Our target is a DUF4440 domain-containing protein. The site we are looking at spans several strands, their neighbouring loops and part of a helix, and it mixes aromatic side chains with acidic ones. Against it sits a helical minibinder of 64 residues.

Here is the target: MDDTSEHAEFHDLLDRWAAAIVANDADAIASFAEPDWVIVGPEGGPSRLSDFLAVVRSGELTHSEMTFEILDVRRFGDIALVLAHGTNKGEWQGEPFSADEWVSEAFVRRADGWRCVQSALTPNYAAATPPTAR

And here is the starting binder: SEEEERRFLIRLWLALRELDYELAREGSEEARRLRRAAIEGKREVRDYMERRGYNTEPFRIQMQ

Co-folded model of the target and the binder:
């Protein structure tokens, strides 16, 4: 049986985490993750929370928009697996970028709420601009 | 300057990423060859930035 309250809970959680990222507030961002959080994308091996926070604190990486749409939530006791569609925009040292991604997040439940321990990102290739017809 | 070079390399890397992703949808042999060149180009830009001591961590975190 689907639990629509769990989808709403994680939608709210991801919205708040996205708001912290768009605020470019490293301490707020960190409050949503475990100290040993890792993120893996298509461009290389895993990065740690401290690596992400360093580029936010330095101003090298900023986000101006970030949105998540929950596709699925699976809960196994104190572990939750969240699948989402995510889009974002920002700047890397003043150079604008955007991303459209499939996002997989693993959360653990703590006394003060859910904390992310692992994120995986893959590109949504269907969102790339189609070639002009001809 | 180093700042101008770094920003240019970031811009180039981002352009190659977009080409890589667009070509991933294509089925032709030509598209696959061009995609491999784009992927190799991204690697070369990253390697050069690392040799210059520029931070490449954003490649892995929020840049797809």
């Amino acid at each position: 049986m689907d639990d629509t309250s769990e989808h709403a809970e994680f939608h709210d959680l991801l919205d708040r985490w996205a708001a912290a990222i768009v605020a470019n507030d490293a301490d707020a961002i960190a409050s949503f993750a475990e100290p040993d959080w890792v993120i893996v994308g298509p461009e290389g091996g895993p990065s740690r929370l401290s690596d992400f926070l360093a580029v936010v604190r330095s101003g090298e990486l900023t986000h101006s928009e970030m949105t998540f749409e929950i596709l699925d939530v699976r809960r196994f006791g104190d572990i939750a697996l969240v699948l989402a569609h995510g889009t974002n925009k920002g700047e890397w040292q003043g150079e604008p970028f955007s991303a459209d991604e499939w996002v997989s997040e693993a959360f653990v439940r703590r006394a003060d709420g859910w904390r992310c321990v692992q994120s995986a990102l893959t590109p949504n290739y269907a969102a790339a601009t189609p070639p002009t017809a001809r | 300057s180093e700042e101008e070079e770094r920003r240019f390399l970031i811009r180039l890397w981002l352009a190659l990423r977009e080409l890589d992703y667009e070509l991933a949808r294509e089925g032709s042999e030509e598209a696959r060859r061009l995609r491999r060149a784009a992927i190799e180009g991204k690697r070369e830009v990253r390697d050069y930035m690392e040799r210059r001591g520029y931070n490449t961590e954003p490649f892995r975190i929020q840049m797809q």

Nothing here has been measured; every structure and outcome is a computed prediction. Each step edits the running best, initially this starting binder, and edits carry forward only if they improve on it.

## Step 1: R11V/I61E

We begin with R11V/I61E, and the modelled interaction gets much weaker. Binder Arg11 had a salt bridge to target Glu95, while binder Ile61 lay against target Ser47 and Phe52. The variant cannot be placed reliably, so we can only suspect the lost charge pair, the new acid beside an aromatic ring, or both.

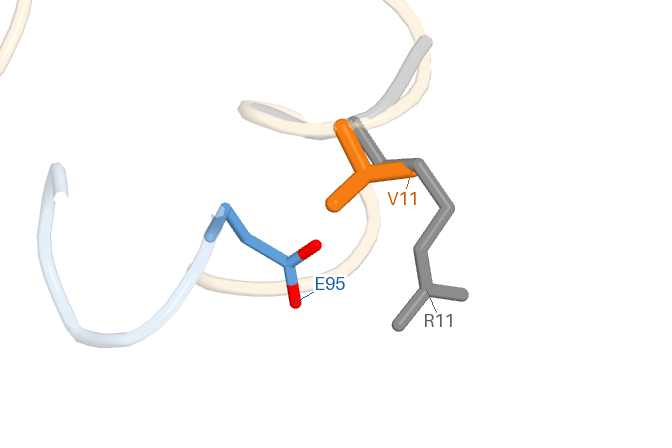
R11V overlaid on the earlier pose near target Glu95, with the old side chain gray, the new one orange and the target's residues blue. Each close-up shows one of several predicted models, with close polar atoms joined by dashes; the text goes by what most predictions agree on, which may be fewer bonds.

## Step 2: R17Q

R17Q weakens the modelled interaction. Binder Arg17 donated a hydrogen bond to the backbone of target Ser98. Glutamine, probably too short to do the same, merely grazes target Glu43. Other contacts go too, including the hydrogen bond from binder Tyr21 to that glutamate.

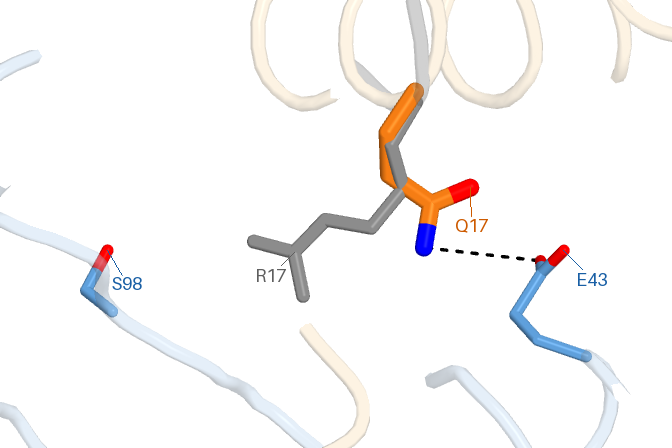
R17Q with target Glu43 and Ser98.

## Step 3: R17H/E18A

With R17H/E18A, the modelled interaction is weaker. Binder Glu18 had no lasting target contact, which makes the loss of Arg17 the natural suspect. But the edits come together, and there is no dependable pose to inspect.

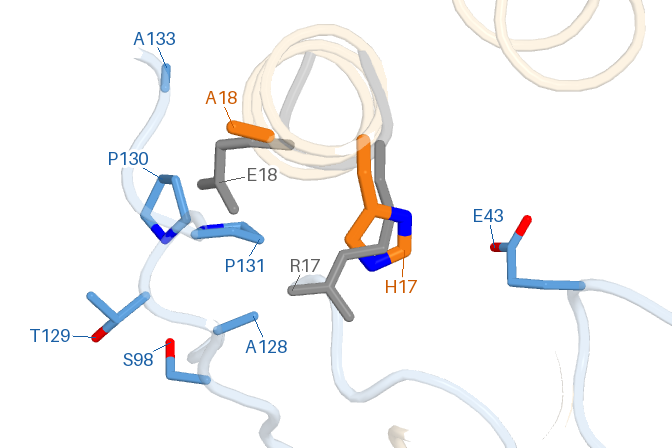
R17H/E18A with target Glu43, Ser98 and residues from Ala128 onward.

## Step 4: M63G/Q64I

Next is M63G/Q64I, and the modelled interaction gets stronger. Binder position 63 gives up its packing against target Trp92 and Phe97. Meanwhile, the new Ile64 settles among target Trp17, Ile21, Phe52, Met66 and Phe68, with a backbone hydrogen bond to target Ser119. Perhaps a flexible glycine lets the nonpolar terminal residue reach these partners. Both edits enter the running best.

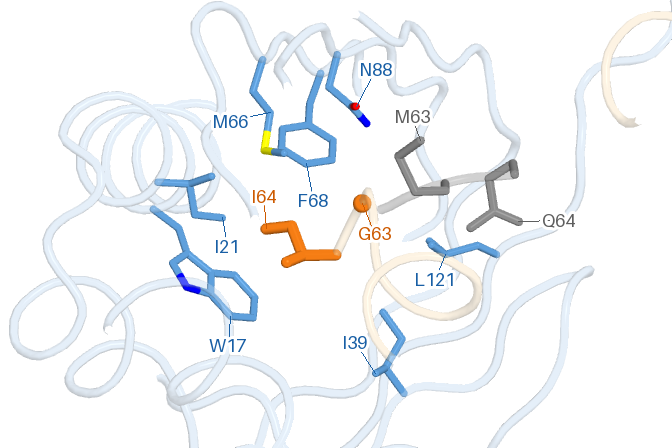
M63G/Q64I, with the old binder overlaid on the new pose, among target residues including Trp17, Ile21, Met66 and Phe68.

## Step 5: M49S/I61L

The modelled interaction weakens with M49S/I61L. Binder Met49 only brushed target Trp92, and serine makes no steady contact. Leucine at binder position 61 keeps the same target neighbours, Ser47, Asp51 and Phe52, although binder Glu57 leaves target Val55. These small changes do not clearly explain the result.

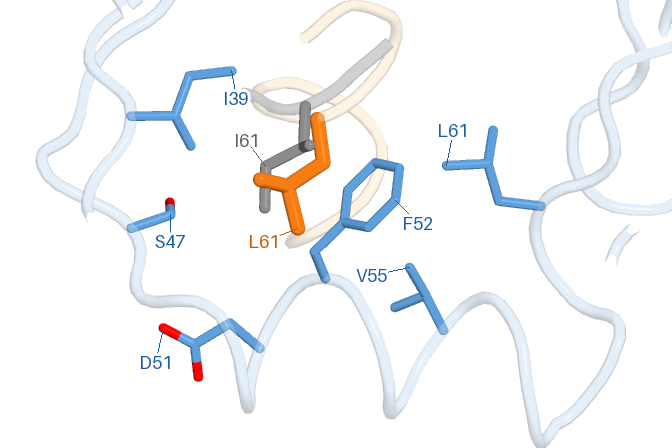
I61L with target residues including Ser47, Asp51 and Phe52.

## Step 6: P58F/I64Q

P58F/I64Q leaves the modelled interaction about the same. Where binder Pro58 touched target Val55 and Trp92, phenylalanine meets target Leu61, Trp92 and Phe97. Binder Gln64, however, abandons the hydrophobic cluster for target Glu43. A gain and a loss may be cancelling, and we keep neither edit.

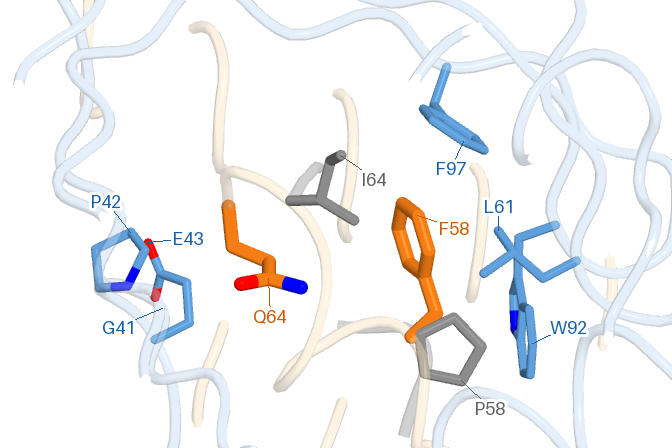
P58F/I64Q, with the old binder overlaid on the new pose, near target Glu43, Leu61, Trp92 and Phe97.

## Step 7: R11N/G63M

Now R11N/G63M, which makes the modelled interaction much weaker. The binder loses the arginine that paired with target Glu95, and regains bulk where Gly63 lightly touched the target. No trustworthy pose emerges, so either edit could be responsible, though step 1 also removed Arg11.

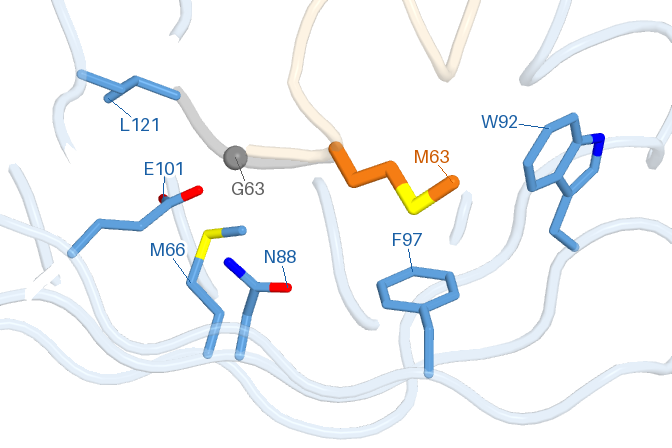
G63M overlaid on the earlier pose, among target residues including Met66, Asn88, Trp92 and Phe97.

## Step 8: P58G/Q62I

With P58G/Q62I, the modelled interaction gets much stronger. Binder Gly58 only skims target Trp92, giving up proline's packing. Binder Ile62 rests on target Phe97, as glutamine did, but without the backbone hydrogen bond to target His63. Binder Asn55 now packs against Trp92 as well.

The contacts alone hardly explain so large a gain. Isoleucine may suit the aromatic surface better, and removing proline may let the third helix settle differently. This pair joins the running best.

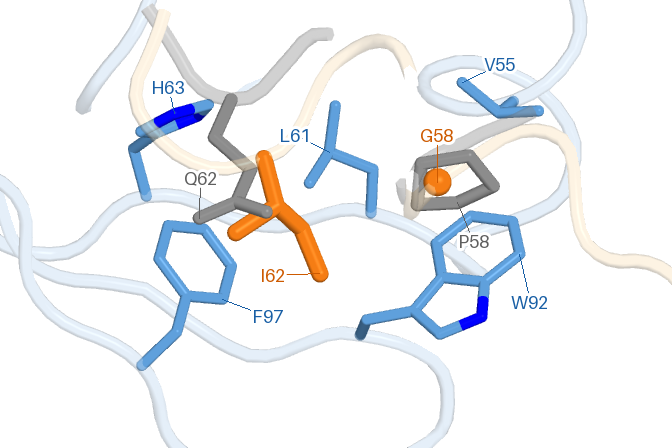
P58G/Q62I with target Val55, Leu61, His63, Trp92 and Phe97.

## Step 9: G58F

G58F gives a weaker modelled interaction. The new ring packs against target Trp92 and Phe97, offering more contact than glycine did, but neighbouring binder Phe59 loses its own hold on Trp92. One side chain seems to gain at another's expense.

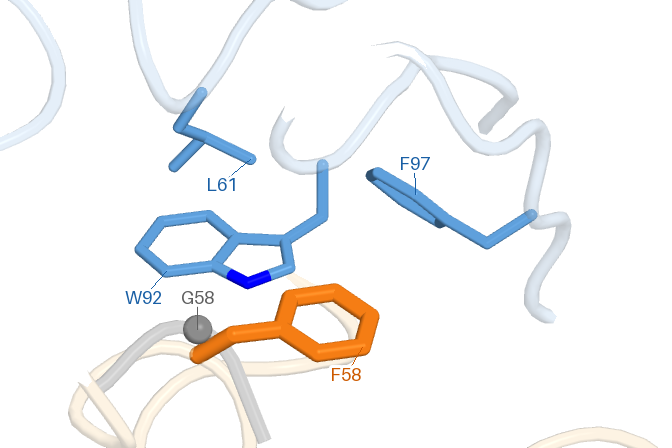
G58F with target Leu61, Trp92 and Phe97.

## Step 10: G58I

What about G58I? The modelled interaction gets much weaker. Isoleucine reaches target Leu61 and Trp92, binder Phe59 again comes off that tryptophan, and binder Arg60 loses a hydrogen bond to target Ser47. A side chain that branches close to the backbone may be especially hard to accommodate in this version of the helix.

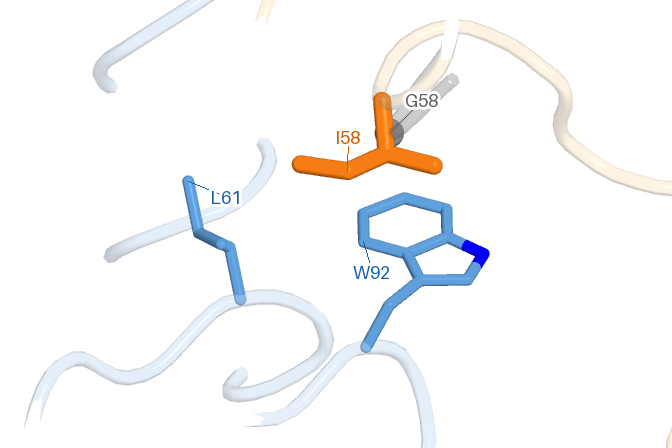
G58I with target Leu61 and Trp92.

## Step 11: N55V

N55V greatly weakens the modelled interaction. Binder Asn55, in the loop before the third helix, hydrogen-bonded to target Glu60 and leaned on target Trp92. Valine's side chain cannot make that bond and finds no steady partner. The pose shifts, and the binder's first helix loses packing at Arg6, Arg7 and Ile10. This suggests that the asparagine helps position the whole binder.

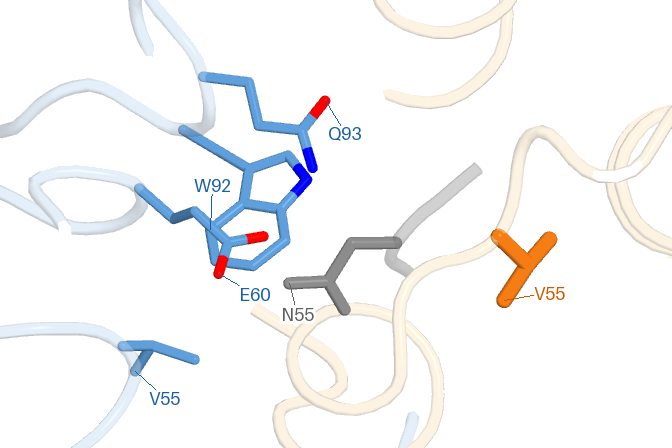
N55V with target Val55, Glu60, Trp92 and Gln93.

## Step 12: R6I/K42R

After R6I/K42R, the modelled interaction is weaker. Binder Arg6 hydrogen-bonded to target Gln93, which isoleucine scarcely reaches. In the second helix, Arg42 preserves lysine's salt bridge to target Glu43, but binder Tyr21 loses its hydrogen bond there, and binder Arg46 trades its backbone hydrogen bond for a salt bridge. Either site could account for the cost.

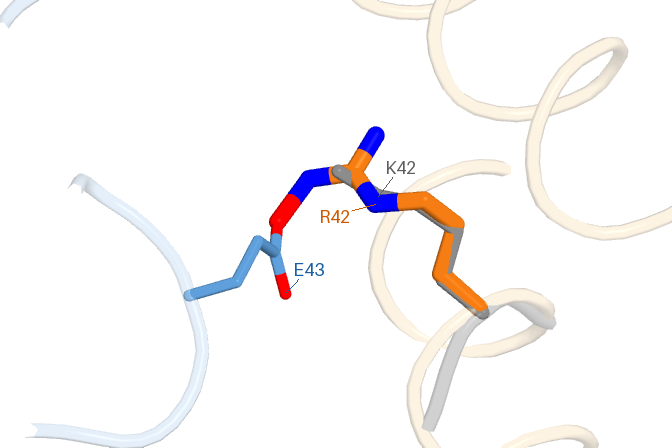
K42R with target Glu43.

## Step 13: G58L/I62G

G58L/I62G makes the modelled interaction weaker. Binder Leu58 lies against target Trp92 and Phe97, and once more binder Phe59 loses Trp92. Binder Gly62 has no side chain to offer Phe97 and just brushes target Pro42. Crowding at one position and lost packing at the other are both plausible.

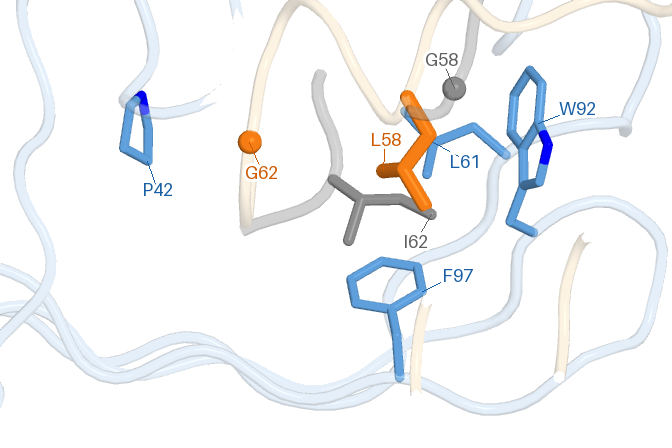
G58L/I62G with target Pro42, Leu61, Trp92 and Phe97.

## Step 14: E57K/F59N

The modelled interaction gets weaker with E57K/F59N. At binder position 57, lysine turns a like-charge encounter with target Asp51 into a salt bridge. At 59, asparagine replaces packing on target Trp92 with a hydrogen bond. Both sound attractive, but polar groups must shed water to pair up, and they may not repay the lost aromatic contact. Binder Arg60 also loses its bond to target Ser47.

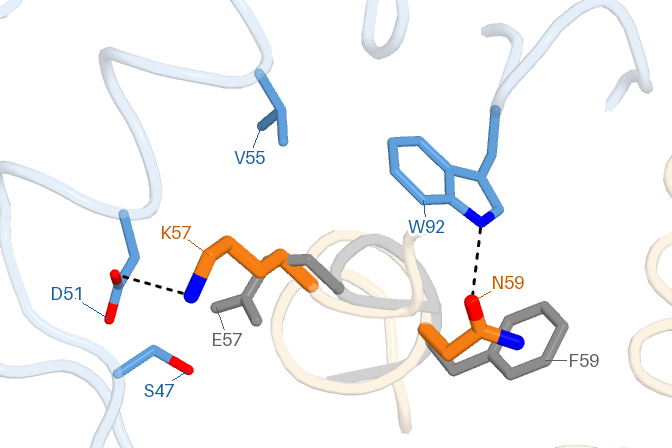
E57K/F59N with target Ser47, Asp51, Val55 and Trp92.

## Step 15: Y21W/I61L

With Y21W/I61L, the modelled interaction is essentially unchanged. Binder Trp21 keeps tyrosine's packing against target Pro123 and Tyr125, without the hydrogen bond to target Glu43. Leucine at binder position 61 touches target Phe52, as isoleucine did. Preserving the packing may be enough to break even, and the running best stays.

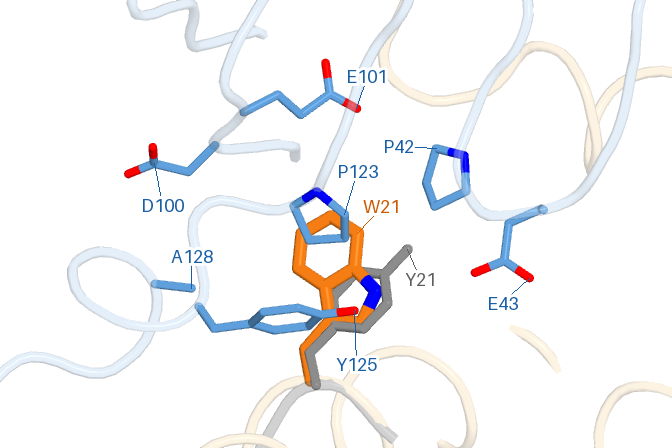
Y21W with target residues including Glu43, Pro123 and Tyr125.

## Step 16: I61Y

I61Y strengthens the modelled interaction. In the running best, binder Ile61 packed only against target Phe52. Tyrosine keeps that contact, extends to target Ser47, Val55 and Leu61, and hydrogen-bonds to the serine. A ring tipped with a hydroxyl appears well matched to this hydrophobic patch with a polar edge. We carry it forward.

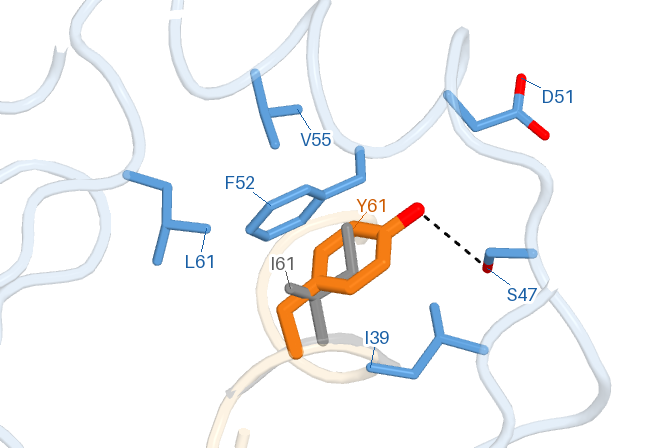
I61Y with target residues including Ser47, Phe52, Val55 and Leu61.

## Step 17: R6A/R11N

R6A/R11N leaves the modelled interaction much weaker. Binder Ala6 cannot keep arginine's hydrogen bond to target Gln93. Binder Asn11 does hydrogen-bond to target Glu95, but the salt bridge and packing are gone. Two attachments of the first helix change at once, so we cannot divide the blame.

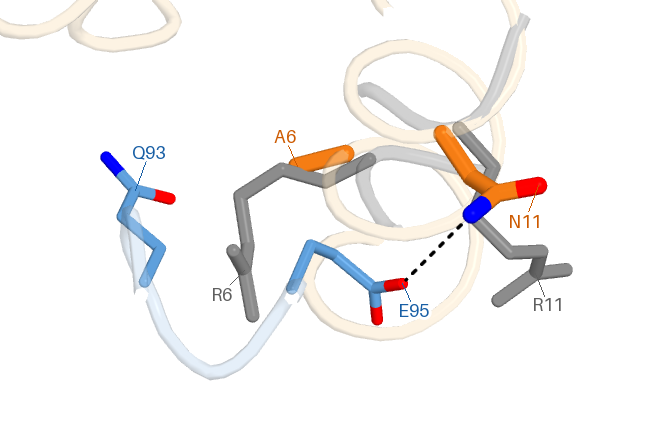
R6A/R11N with target Gln93 and Glu95.

## Step 18: R11K/Y21K

For R11K/Y21K, we see a weaker modelled interaction. Binder Lys11 still touches target Glu95, yet makes no salt bridge despite its charge. Binder Lys21 retains target Tyr125 but loses the packing on Pro123 and the hydrogen bond to Glu43. Side-chain shape apparently matters, even beside these acidic residues.

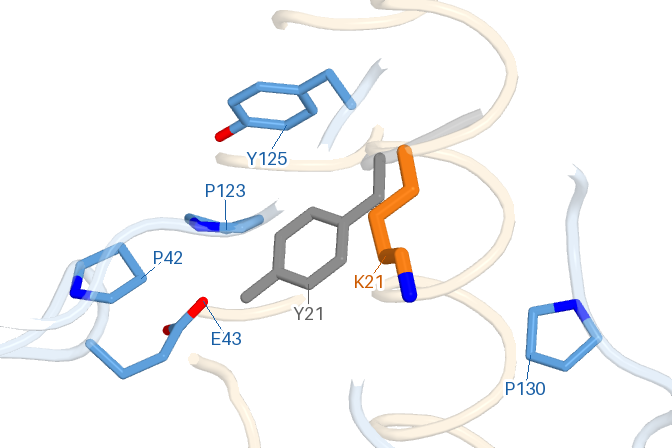
Y21K with target residues including Glu43, Pro123 and Tyr125.

## Step 19: L14P/N55T

With L14P/N55T, the modelled interaction becomes much weaker. Binder Leu14 made only glancing contacts, but proline in its place may distort the first helix. Threonine at binder position 55 loses asparagine's hydrogen bonds to target Glu60 and Trp92. That echoes the valine result, although here the proline could contribute too.

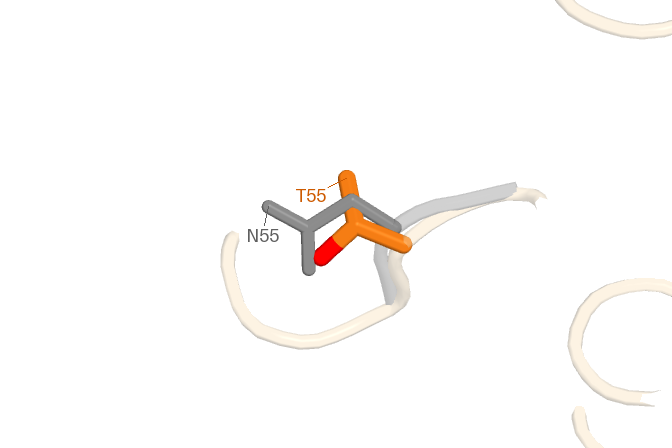
N55T, with the old binder overlaid on the new pose and no target residue near enough to draw.

## What this target wants

The best design overall comes from step 16. It carries P58G/I61Y/Q62I/M63G/Q64I, and its modelled interaction is much stronger than the starting binder's.

Here is its sequence: SEEEERRFLIRLWLALRELDYELAREGSEEARRLRRAAIEGKREVRDYMERRGYNTEGFRYIGI

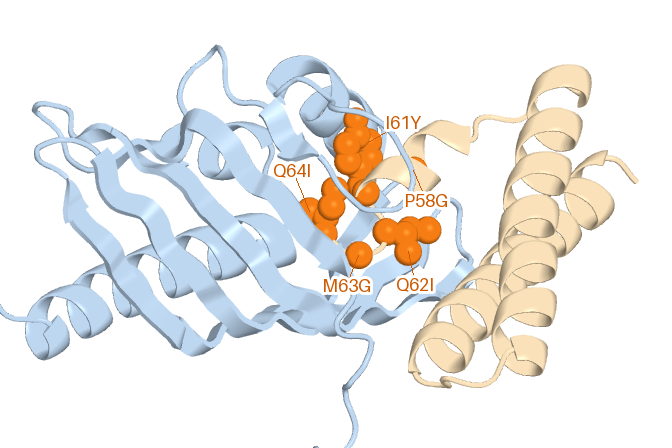
The final complex, with the target pale blue, the binder pale orange and side chains that differ from the start as orange spheres.

Along the binder's first helix, the predictions favor long, hydrogen-bonding side chains: Arg6 for target Gln93, Arg11 for target Glu95, and Arg17 for the backbone of target Ser98. Of these, only Arg17 was edited alone. They also appear to favor an aromatic ring at binder position 21, against target Pro123 and Tyr125.

Around the third helix, they favor binder Asn55 to link target Glu60 and Trp92, glycine at 58, Phe59 against that tryptophan, and Tyr61 across the patch around target Phe52. In the tail, they favor a glycine between nonpolar residues, although those edits arrived in pairs. Binder Ile62 rests on target Phe97, and binder Ile64 ends up against target Ile39 and Leu121. Those differ from its earlier partners, so its exact seat is less certain.

The predictions argue against removing those arginines, replacing Asn55 with a branched residue, or adding bulk at position 58 in the final helix. On this target, a new contact has to be weighed against the ones it displaces.